Biochemist: The target is a bacterial tetratricopeptide repeat protein, or possibly one domain of it, and the binder is an antibody Fv.

Target: VKQDYLKAREWFEKAANQGYVNAQYNLGMMYVNGYGVKQDYLKAKEYFGKACDNKDQDACRNYKILNQQGY

Starting design: VH: QVQLQQSGAELAKPGASVNLSCKASGYTFTDYHIHWVKQRPGQGLEWIGYINPFDGDTSYNQQFKDKATLTADKSSSTAYMQLSRLTYEDSSVYYCARLEGPLDRNSPPEVVWGTGTTVTVSS VL: DVLMTQIPLSLPVSLGDQASISCRSSQNVEEYPDLAWYEWYLQKPGQSPKLLIYKISNRYSGVPDRFSGSGSGTDFTLKISRVEAEDLGVYYCFQSFGGSATFGSGTKLEIK

Here is the predicted structure of the unmutated complex.
Amino acid sequence: VKQDYLKAREWFEKAANQGYVNAQYNLGMMYVNGYGVKQDYLKAKEYFGKACDNKDQDACRNYKILNQQGY
Amino acid sequence: QVQLQQSGAELAKPGASVNLSCKASGYTFTDYHIHWVKQRPGQGLEWIGYINPFDGDTSYNQQFKDKATLTADKSSSTAYMQLSRLTYEDSSVYYCARLEGPLDRNSPPEVVWGTGTTVTVSS
Amino acid sequence: DVLMTQIPLSLPVSLGDQASISCRSSQNVEEYPDLAWYEWYLQKPGQSPKLLIYKISNRYSGVPDRFSGSGSGTDFTLKISRVEAEDLGVYYCFQSFGGSATFGSGTKLEIK
């Protein structure tokens, strides 16, 4: 089954606002890559930061990398 | 089934321009970048750039910034590359591709290559 | 910007040989495990490139287990344990970050 990132973004935003860590991580990746959104590394870092606060270690690492690159 | 179907072969003279097309099917066109890649006969792959069909934003390899122009038409799910001021060194196969890593970190990437378009620049 | 240095450029073999192809990135592969994307492709004559290995060492669906990838630091390697005729072609390493992409120079695997 093929993903539709536009519909997935709306679903992930709802779940991320409820604190679901995988949705926060996936939004970070969508903004890093511009998947169905305008690419925005600052938004990506913000979502990875939220996921990092929720104990996602991959998100913590991604946050640090984007921060070190000046975002 | 995801497919990228490219336009047919082009024969052009030095100094001319050509417009190559890449029609996407089987997925939501605005969800992924479309990348363009050059391959001269017997040579390696050279990344030209991408377009984000969601907003029309582009990024180019510096070597191609004055050579290639990338556009996209959402209504026809088609990406375009114009090559300008052609020289013999522009004779190549040109691919469009989705070269995206996965959204889900536990999934394989969703890579799709187009069929390629041969451009021949000849007097 | 990332540079991908691939060796050898040509690798003549006999069928059944082992083959090893190396790629060196100007970027440390361990620093960017989720955000930078490292792959190996095979392009057979007359065909578009096909994905073999993603995330340095994972075989893509349908890729035979005689293909293996490994790497650390700036270096990563593709190995073929017993070369078959269907493996002939040009191999490329690949890196992307934030949509921008770089291919290695290619290694032509060909019959001696």

How does the antibody sit?

Structural biologist: Every structure and binding outcome here is a computer prediction, not a measurement. H: and L: mark the heavy and light chains, each numbered sequentially, and unprefixed residues are the target's. CDR-H1 and CDR-H2 meet Y5 and the stretch from N33 to Q39, mostly loop. CDR-H3 reaches Y35, helical residues including Y25 and M30, and the acidic D56 and D58. CDR-L1 lies against the helix running from D58 to L66, while CDR-L3 meets Q39 and Q69.

Biochemist: What happens with H:Y27L and H:L103I?

Structural biologist: H:Y27 has no lasting target contact, while H:L103 rests against Y5, F12, N26, M29 and M30. The mutant scores level with the start, which we keep. H:L27 stays clear, and H:I103 meets N26, M30 and Y35, apparently an even trade of hydrophobic contacts.

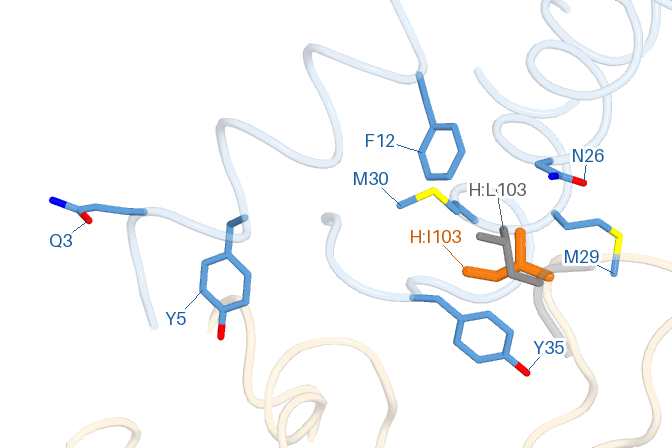
H:L103I near Y5, N26, M30 and Y35, with the old side chain gray, the new one orange and target residues blue. These views use one predicted model apiece and draw its polar contacts as dashes; the text follows the consensus of the predictions, so the two can differ.

Biochemist: And H:Y32F with H:R105M?

Structural biologist: H:Y32 touches Y5. H:R105 hydrogen-bonds to N22, lies against Y25 and forms salt bridges with D56 and D58. The mutant is far less likely to bind, by the model, and has no reliable placement. Methionine cannot pair with those acids, a plausible cause, though H:Y32F may contribute.

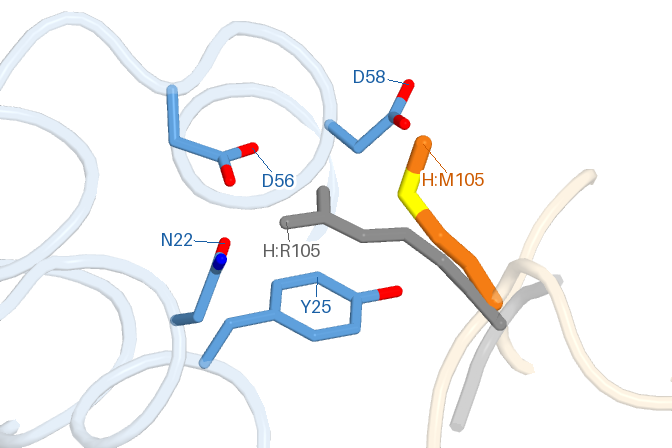
H:R105M with N22, Y25, D56 and D58.

Biochemist: How about H:E100D and L:G98L?

Structural biologist: H:E100 touches Y35, and the L:G98 backbone hydrogen-bonds to Q39. The pair is predicted to improve binding, giving a new best design so far. H:D100 keeps Y35, while L:L98 only grazes V32 and Y41. The antibody shifts, and H:H33 gains Y35 and a bond to the G34 backbone, so a better seat on the loop may be responsible.

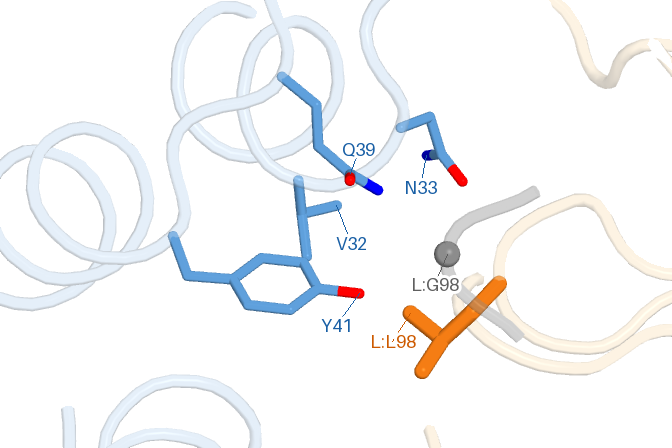
L:G98L with V32, N33, Q39 and Y41.

Biochemist: Building on that, what of H:D55H and L:Y32N?

Structural biologist: H:D55 forms a salt bridge with K38, and L:Y32 leans on I65. This mutant scores far below the best design so far. H:H55 bonds to the V37 backbone and L:N32 to N62, but the antibody moves, and H:D31, H:H33 and H:N52 lose bonds to the loop's backbone. Those losses may outweigh the gains.

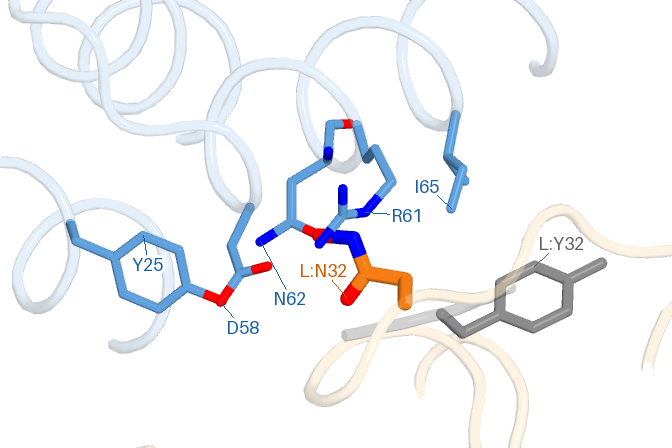
L:Y32N with R61, N62 and I65.

Biochemist: Suppose we combine H:F54I, H:D55A, H:R105N and L:L35I.

Structural biologist: H:F54 covers G36, V37 and K38, H:D55 and H:R105 pair with K38 and D56, and L:L35 touches M29, V32 and N62. The combination is predicted to impair binding severely. H:N105 loses touch, H:A55 cannot pair with K38, and H:I54 and L:I35 keep only V37 and V32, respectively. Charge pairing and packing probably both suffer.

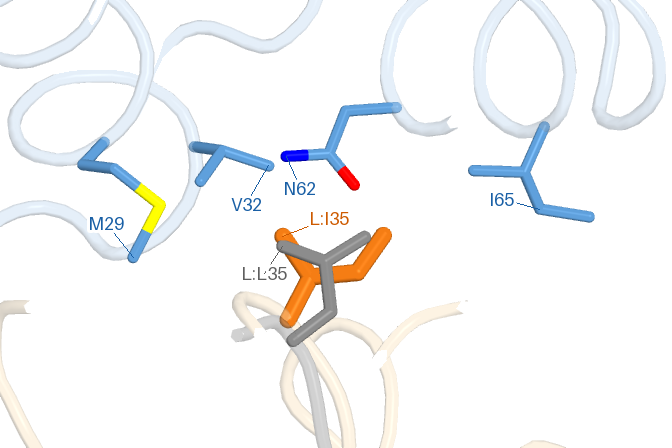
L:L35I with M29, V32, N62 and I65.

Biochemist: What about H:D55S and H:R105Y, at those same charged positions?

Structural biologist: The originals pair with K38 and D56, and the mutant scores far below the best design so far. H:S55 still touches K38, and H:D57 takes over that salt bridge. H:Y105 lies against Y25 and hydrogen-bonds to D58, which suggests that a neutral ring is a poor substitute for arginine's charge.

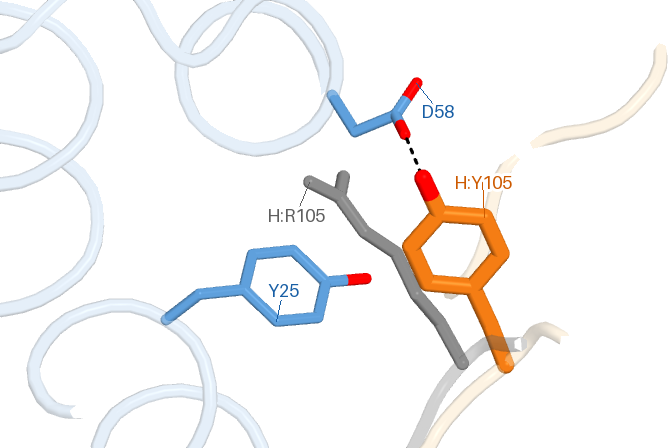
H:R105Y with Y25 and D58, the old binder overlaid on the new pose.

Biochemist: And H:D31W with H:L103I?

Structural biologist: H:D31 bonds backbone to backbone with G36, and H:L103 now touches Y35. By the model, this mutant is less likely to bind. Yet H:W31 keeps that bond and adds Y5, R9 and M30, while H:I103 reaches F12, M30 and Y35. H:D104 loses its bond to N26, but the contacts offer no clear explanation.

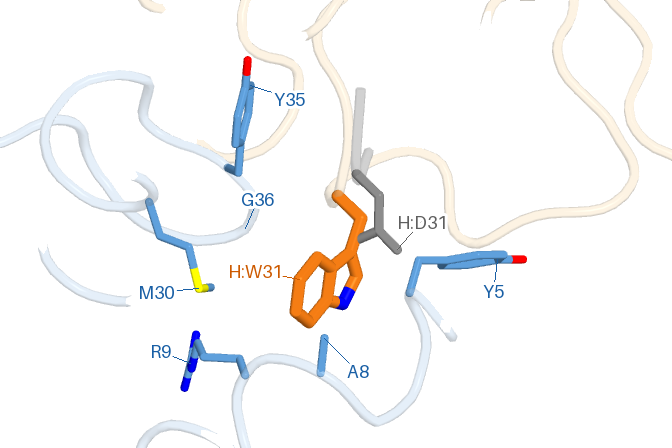
H:D31W with Y5, R9, M30 and G36.

Biochemist: How do H:Y32V and H:F54I fare?

Structural biologist: H:Y32 has no persistent contact at this stage, and H:F54 spans G36 to K38. The mutations are predicted to impair binding. H:V32 picks up Y5 and Y35, and H:I54 lets go of K38. As the antibody shifts, both H:H33 and H:N52 lose their bonds to G34, perhaps loosening its hold on the loop.

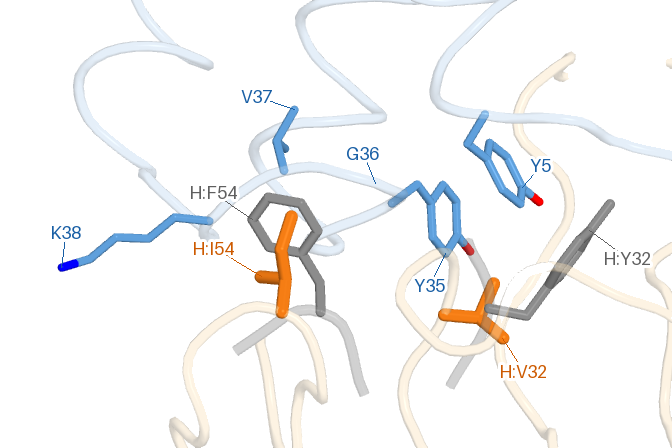
H:F54I and H:Y32V with Y5, Y35, G36, V37 and K38.

Biochemist: Take H:D31G, H:D57S, H:D104S and H:R105I together.

Structural biologist: H:D31 bonds to G36, H:D57 makes no regular contact, H:D104 bonds to N26, and H:R105 holds N22, Y25 and D56. The model rates this mutant much less likely to bind and cannot place it confidently. Losing the arginine is again a suspect, though it is not isolated.

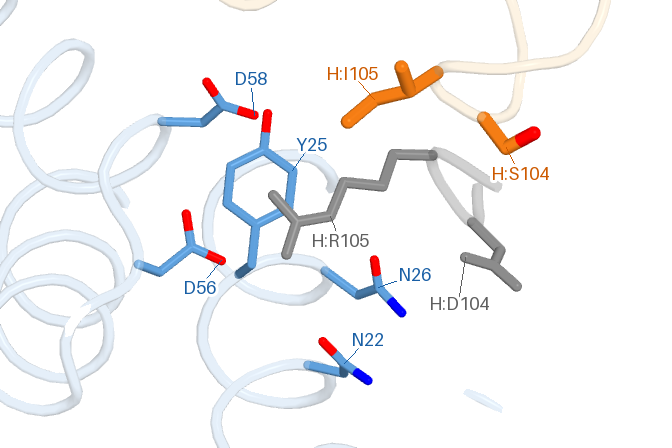
H:R105I and H:D104S with N22, Y25, N26, D56 and D58.

Biochemist: What do H:D100V, H:G101S, H:R105V and L:L35Y do?

Structural biologist: H:D100 rests on Y35 and H:G101 brushes it, H:R105 pairs with D56, and L:L35 sits against M29, V32 and N62. The mutant scores far below the best design so far, with no dependable pose. Valine removes the charge, and tyrosine might crowd the leucine's site, but both explanations are conjecture.

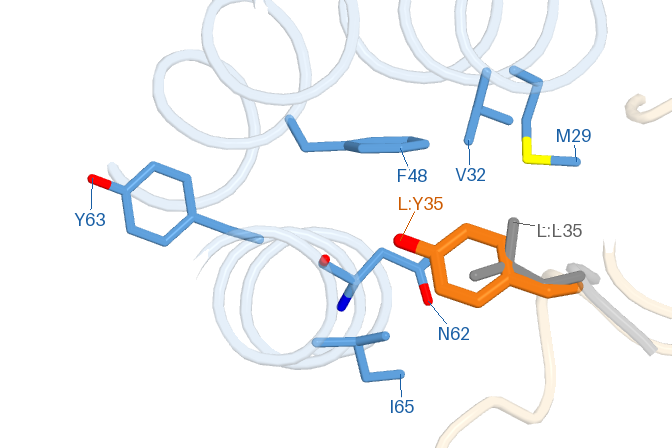
L:L35Y with M29, V32, F48 and N62, the mutant overlaid on the earlier design's pose.

Biochemist: And H:Y32L, H:F54M, H:D55P and L:G99A?

Structural biologist: H:Y32 and L:G99 make no stable contacts, H:F54 covers G36 to K38, and H:D55 pairs with K38. Predicted binding is essentially unchanged, so we keep the best design so far. H:L32 gains Y5 and Y35, H:M54 retains G36 and V37, and L:A99 skims Y41. H:P55 touches K38 without a charge, so that salt bridge seems dispensable in this combination.

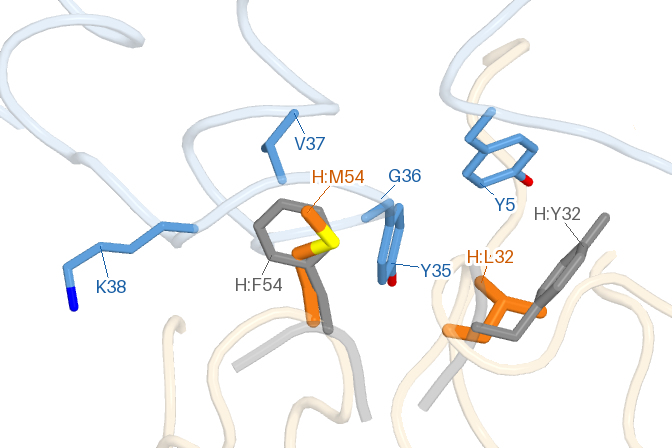
H:F54M and H:Y32L with Y5, Y35, G36, V37 and K38.

Biochemist: What about H:F54L, H:L103V, L:P33S and L:S100L?

Structural biologist: H:F54 covers G36 to K38, and H:L103 touches Y35. L:P33 rests on D58 and R61, its backbone bonding to Y25 and N62, while L:S100 has no lasting contact. This mutant scores above the best design so far and replaces it. H:L54 keeps G36 and V37, H:V103 meets Y5, N26, M30 and Y35, L:S33 bonds to N62, and L:L100 stays clear. Smaller side chains may let the antibody settle better, as H:R105 regains D58, but no single mutation can take the credit.

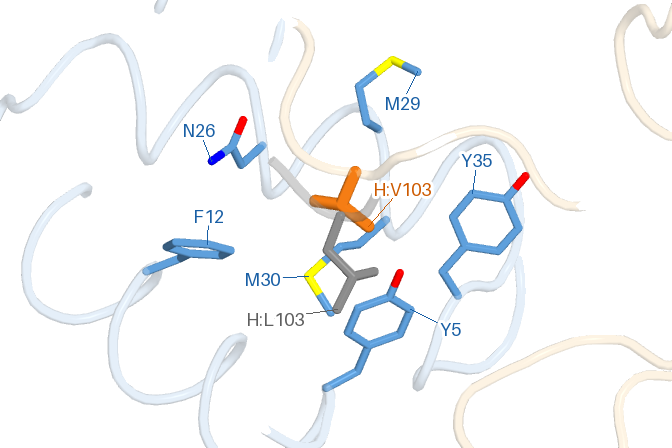
H:L103V with Y5, N26, M30 and Y35.

Biochemist: From there, how about H:D104Q, H:R105S, L:Y32F and L:L35M?

Structural biologist: H:D104 grazes N26, H:R105 holds N22, Y25, D56 and D58, and the L:Y32 backbone bonds to R61. L:L35 nestles among V32, F48, N62, I65 and L66. These changes are predicted to impair binding greatly. H:Q104 still grazes N26, L:F32 brushes R61, and L:M35 keeps the leucine's partners. H:S105 holds nothing, making it the likeliest cause.

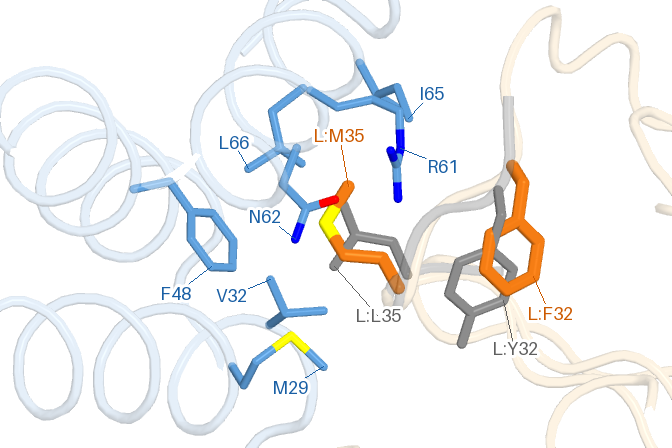
L:L35M and L:Y32F with V32, F48, R61, N62, I65 and L66.

Biochemist: And L:A36S with L:W37Q?

Structural biologist: Neither original residue consistently touches the target. The mutant is more likely to bind, by the model, and becomes the best design so far. L:S36 stays clear and L:Q37 just reaches Y35, so direct contacts do not explain the gain. An effect on the shape of CDR-L1 is possible.

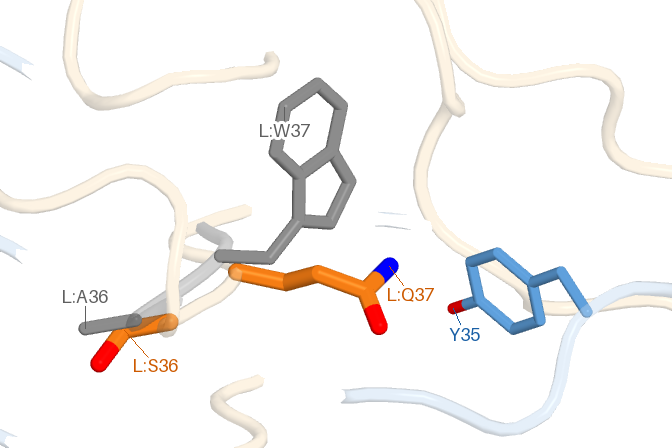
L:W37Q and L:A36S with Y35.

Biochemist: What happens when we add H:D57G and L:Y32S?

Structural biologist: H:D57 and L:Y32 only skim Q39 and R61, respectively. The mutant scores below the best design so far. H:G57 loses contact, L:S32 still skims R61, and H:H33 comes away from Y35. The contacts explain little, though these residues may help support their loops.

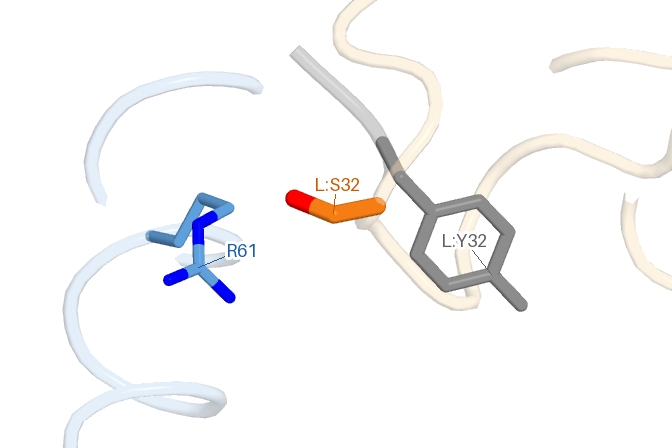
L:Y32S with R61.

Biochemist: How about L:S33L, L:D34F, L:F97Y and L:L98Q?

Structural biologist: L:S33 bonds to N62. L:D34 bonds to Y25 and touches M29, but sits near the like-charged D58. L:F97 rests on I65 and Q69, and L:L98 on Y41, L66 and Q69. The mutant scores about the same as the best design so far, which stands. L:L33 loses contact, L:F34 lies against D58, and L:Y97 and L:Q98 bond to Q69. Those bonds and the relieved repulsion may offset the lost contacts.

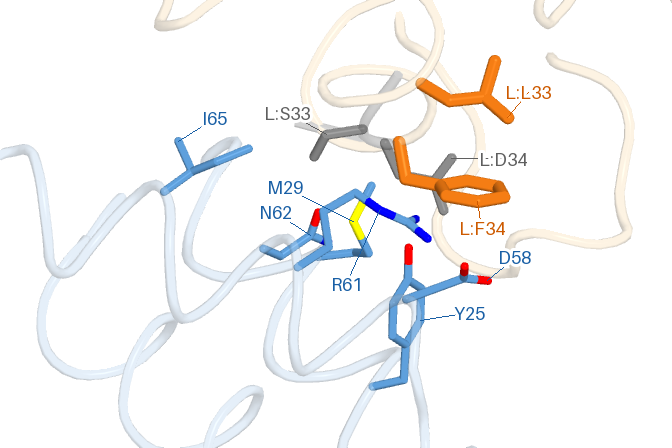
L:D34F and L:S33L with Y25, M29, D58 and N62.

Biochemist: And H:V103L with L:S33D?

Structural biologist: H:V103 touches N26, M30 and Y35, and L:S33 bonds to N62. This pair is predicted to impair binding. H:L103 keeps none of those partners and meets Y5 instead, while L:D33 trades N62 for I65. Leucine may fit less well, and another acid beside L:D34 may be unfavorable.

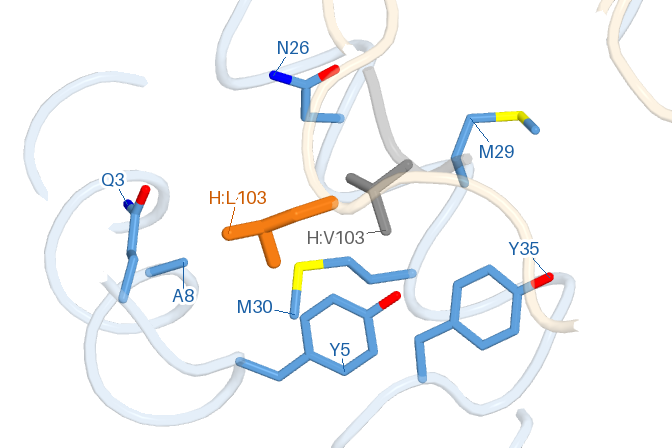
H:V103L with Y5, N26, M30 and Y35.

Biochemist: Which design comes out best overall?

Structural biologist: The one carrying H:F54L, H:E100D, H:L103V, L:P33S, L:A36S, L:W37Q, L:G98L and L:S100L. It scores far above the start, with a confidently predicted interface.

Final design: VH: QVQLQQSGAELAKPGASVNLSCKASGYTFTDYHIHWVKQRPGQGLEWIGYINPLDGDTSYNQQFKDKATLTADKSSSTAYMQLSRLTYEDSSVYYCARLDGPVDRNSPPEVVWGTGTTVTVSS VL: DVLMTQIPLSLPVSLGDQASISCRSSQNVEEYSDLSQYEWYLQKPGQSPKLLIYKISNRYSGVPDRFSGSGSGTDFTLKISRVEAEDLGVYYCFQSFLGLATFGSGTKLEIK

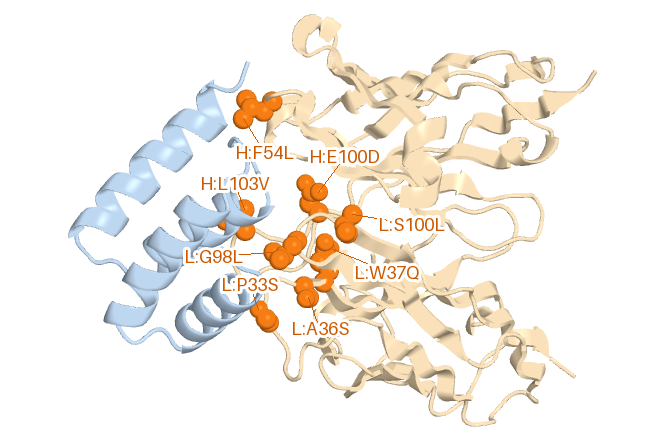
The whole final complex, with the target pale blue, the binder pale orange and side chains that differ from the start as orange spheres.

Biochemist: So what does this target want from a binder?

Structural biologist: Most consistently, the predictions favor arginine at H:105, pairing with D56 and D58 while reaching N22 and Y25. Every mutant replacing it scores far lower, although each carries other mutations too.

Along N33 to V37, they favor side chains that hydrogen-bond to the target's backbone, as H:H33 and H:N52 do, with leucine at H:54 covering G36 and V37. H:D55 pairs with K38, but that charge looks less essential.

They also favor modest hydrophobic side chains: valine at H:103 against M30 and Y35, leucine at L:35 among V32, F48, I65 and L66, and leucine at L:98 beside Y41. A small polar residue at L:33 suits N62.

The combinations to avoid, by these predictions, are those that remove the arginine, put isoleucine at H:54 or tryptophan at H:31, or shrink L:Y32. Extra contacts alone do not reliably improve predicted binding.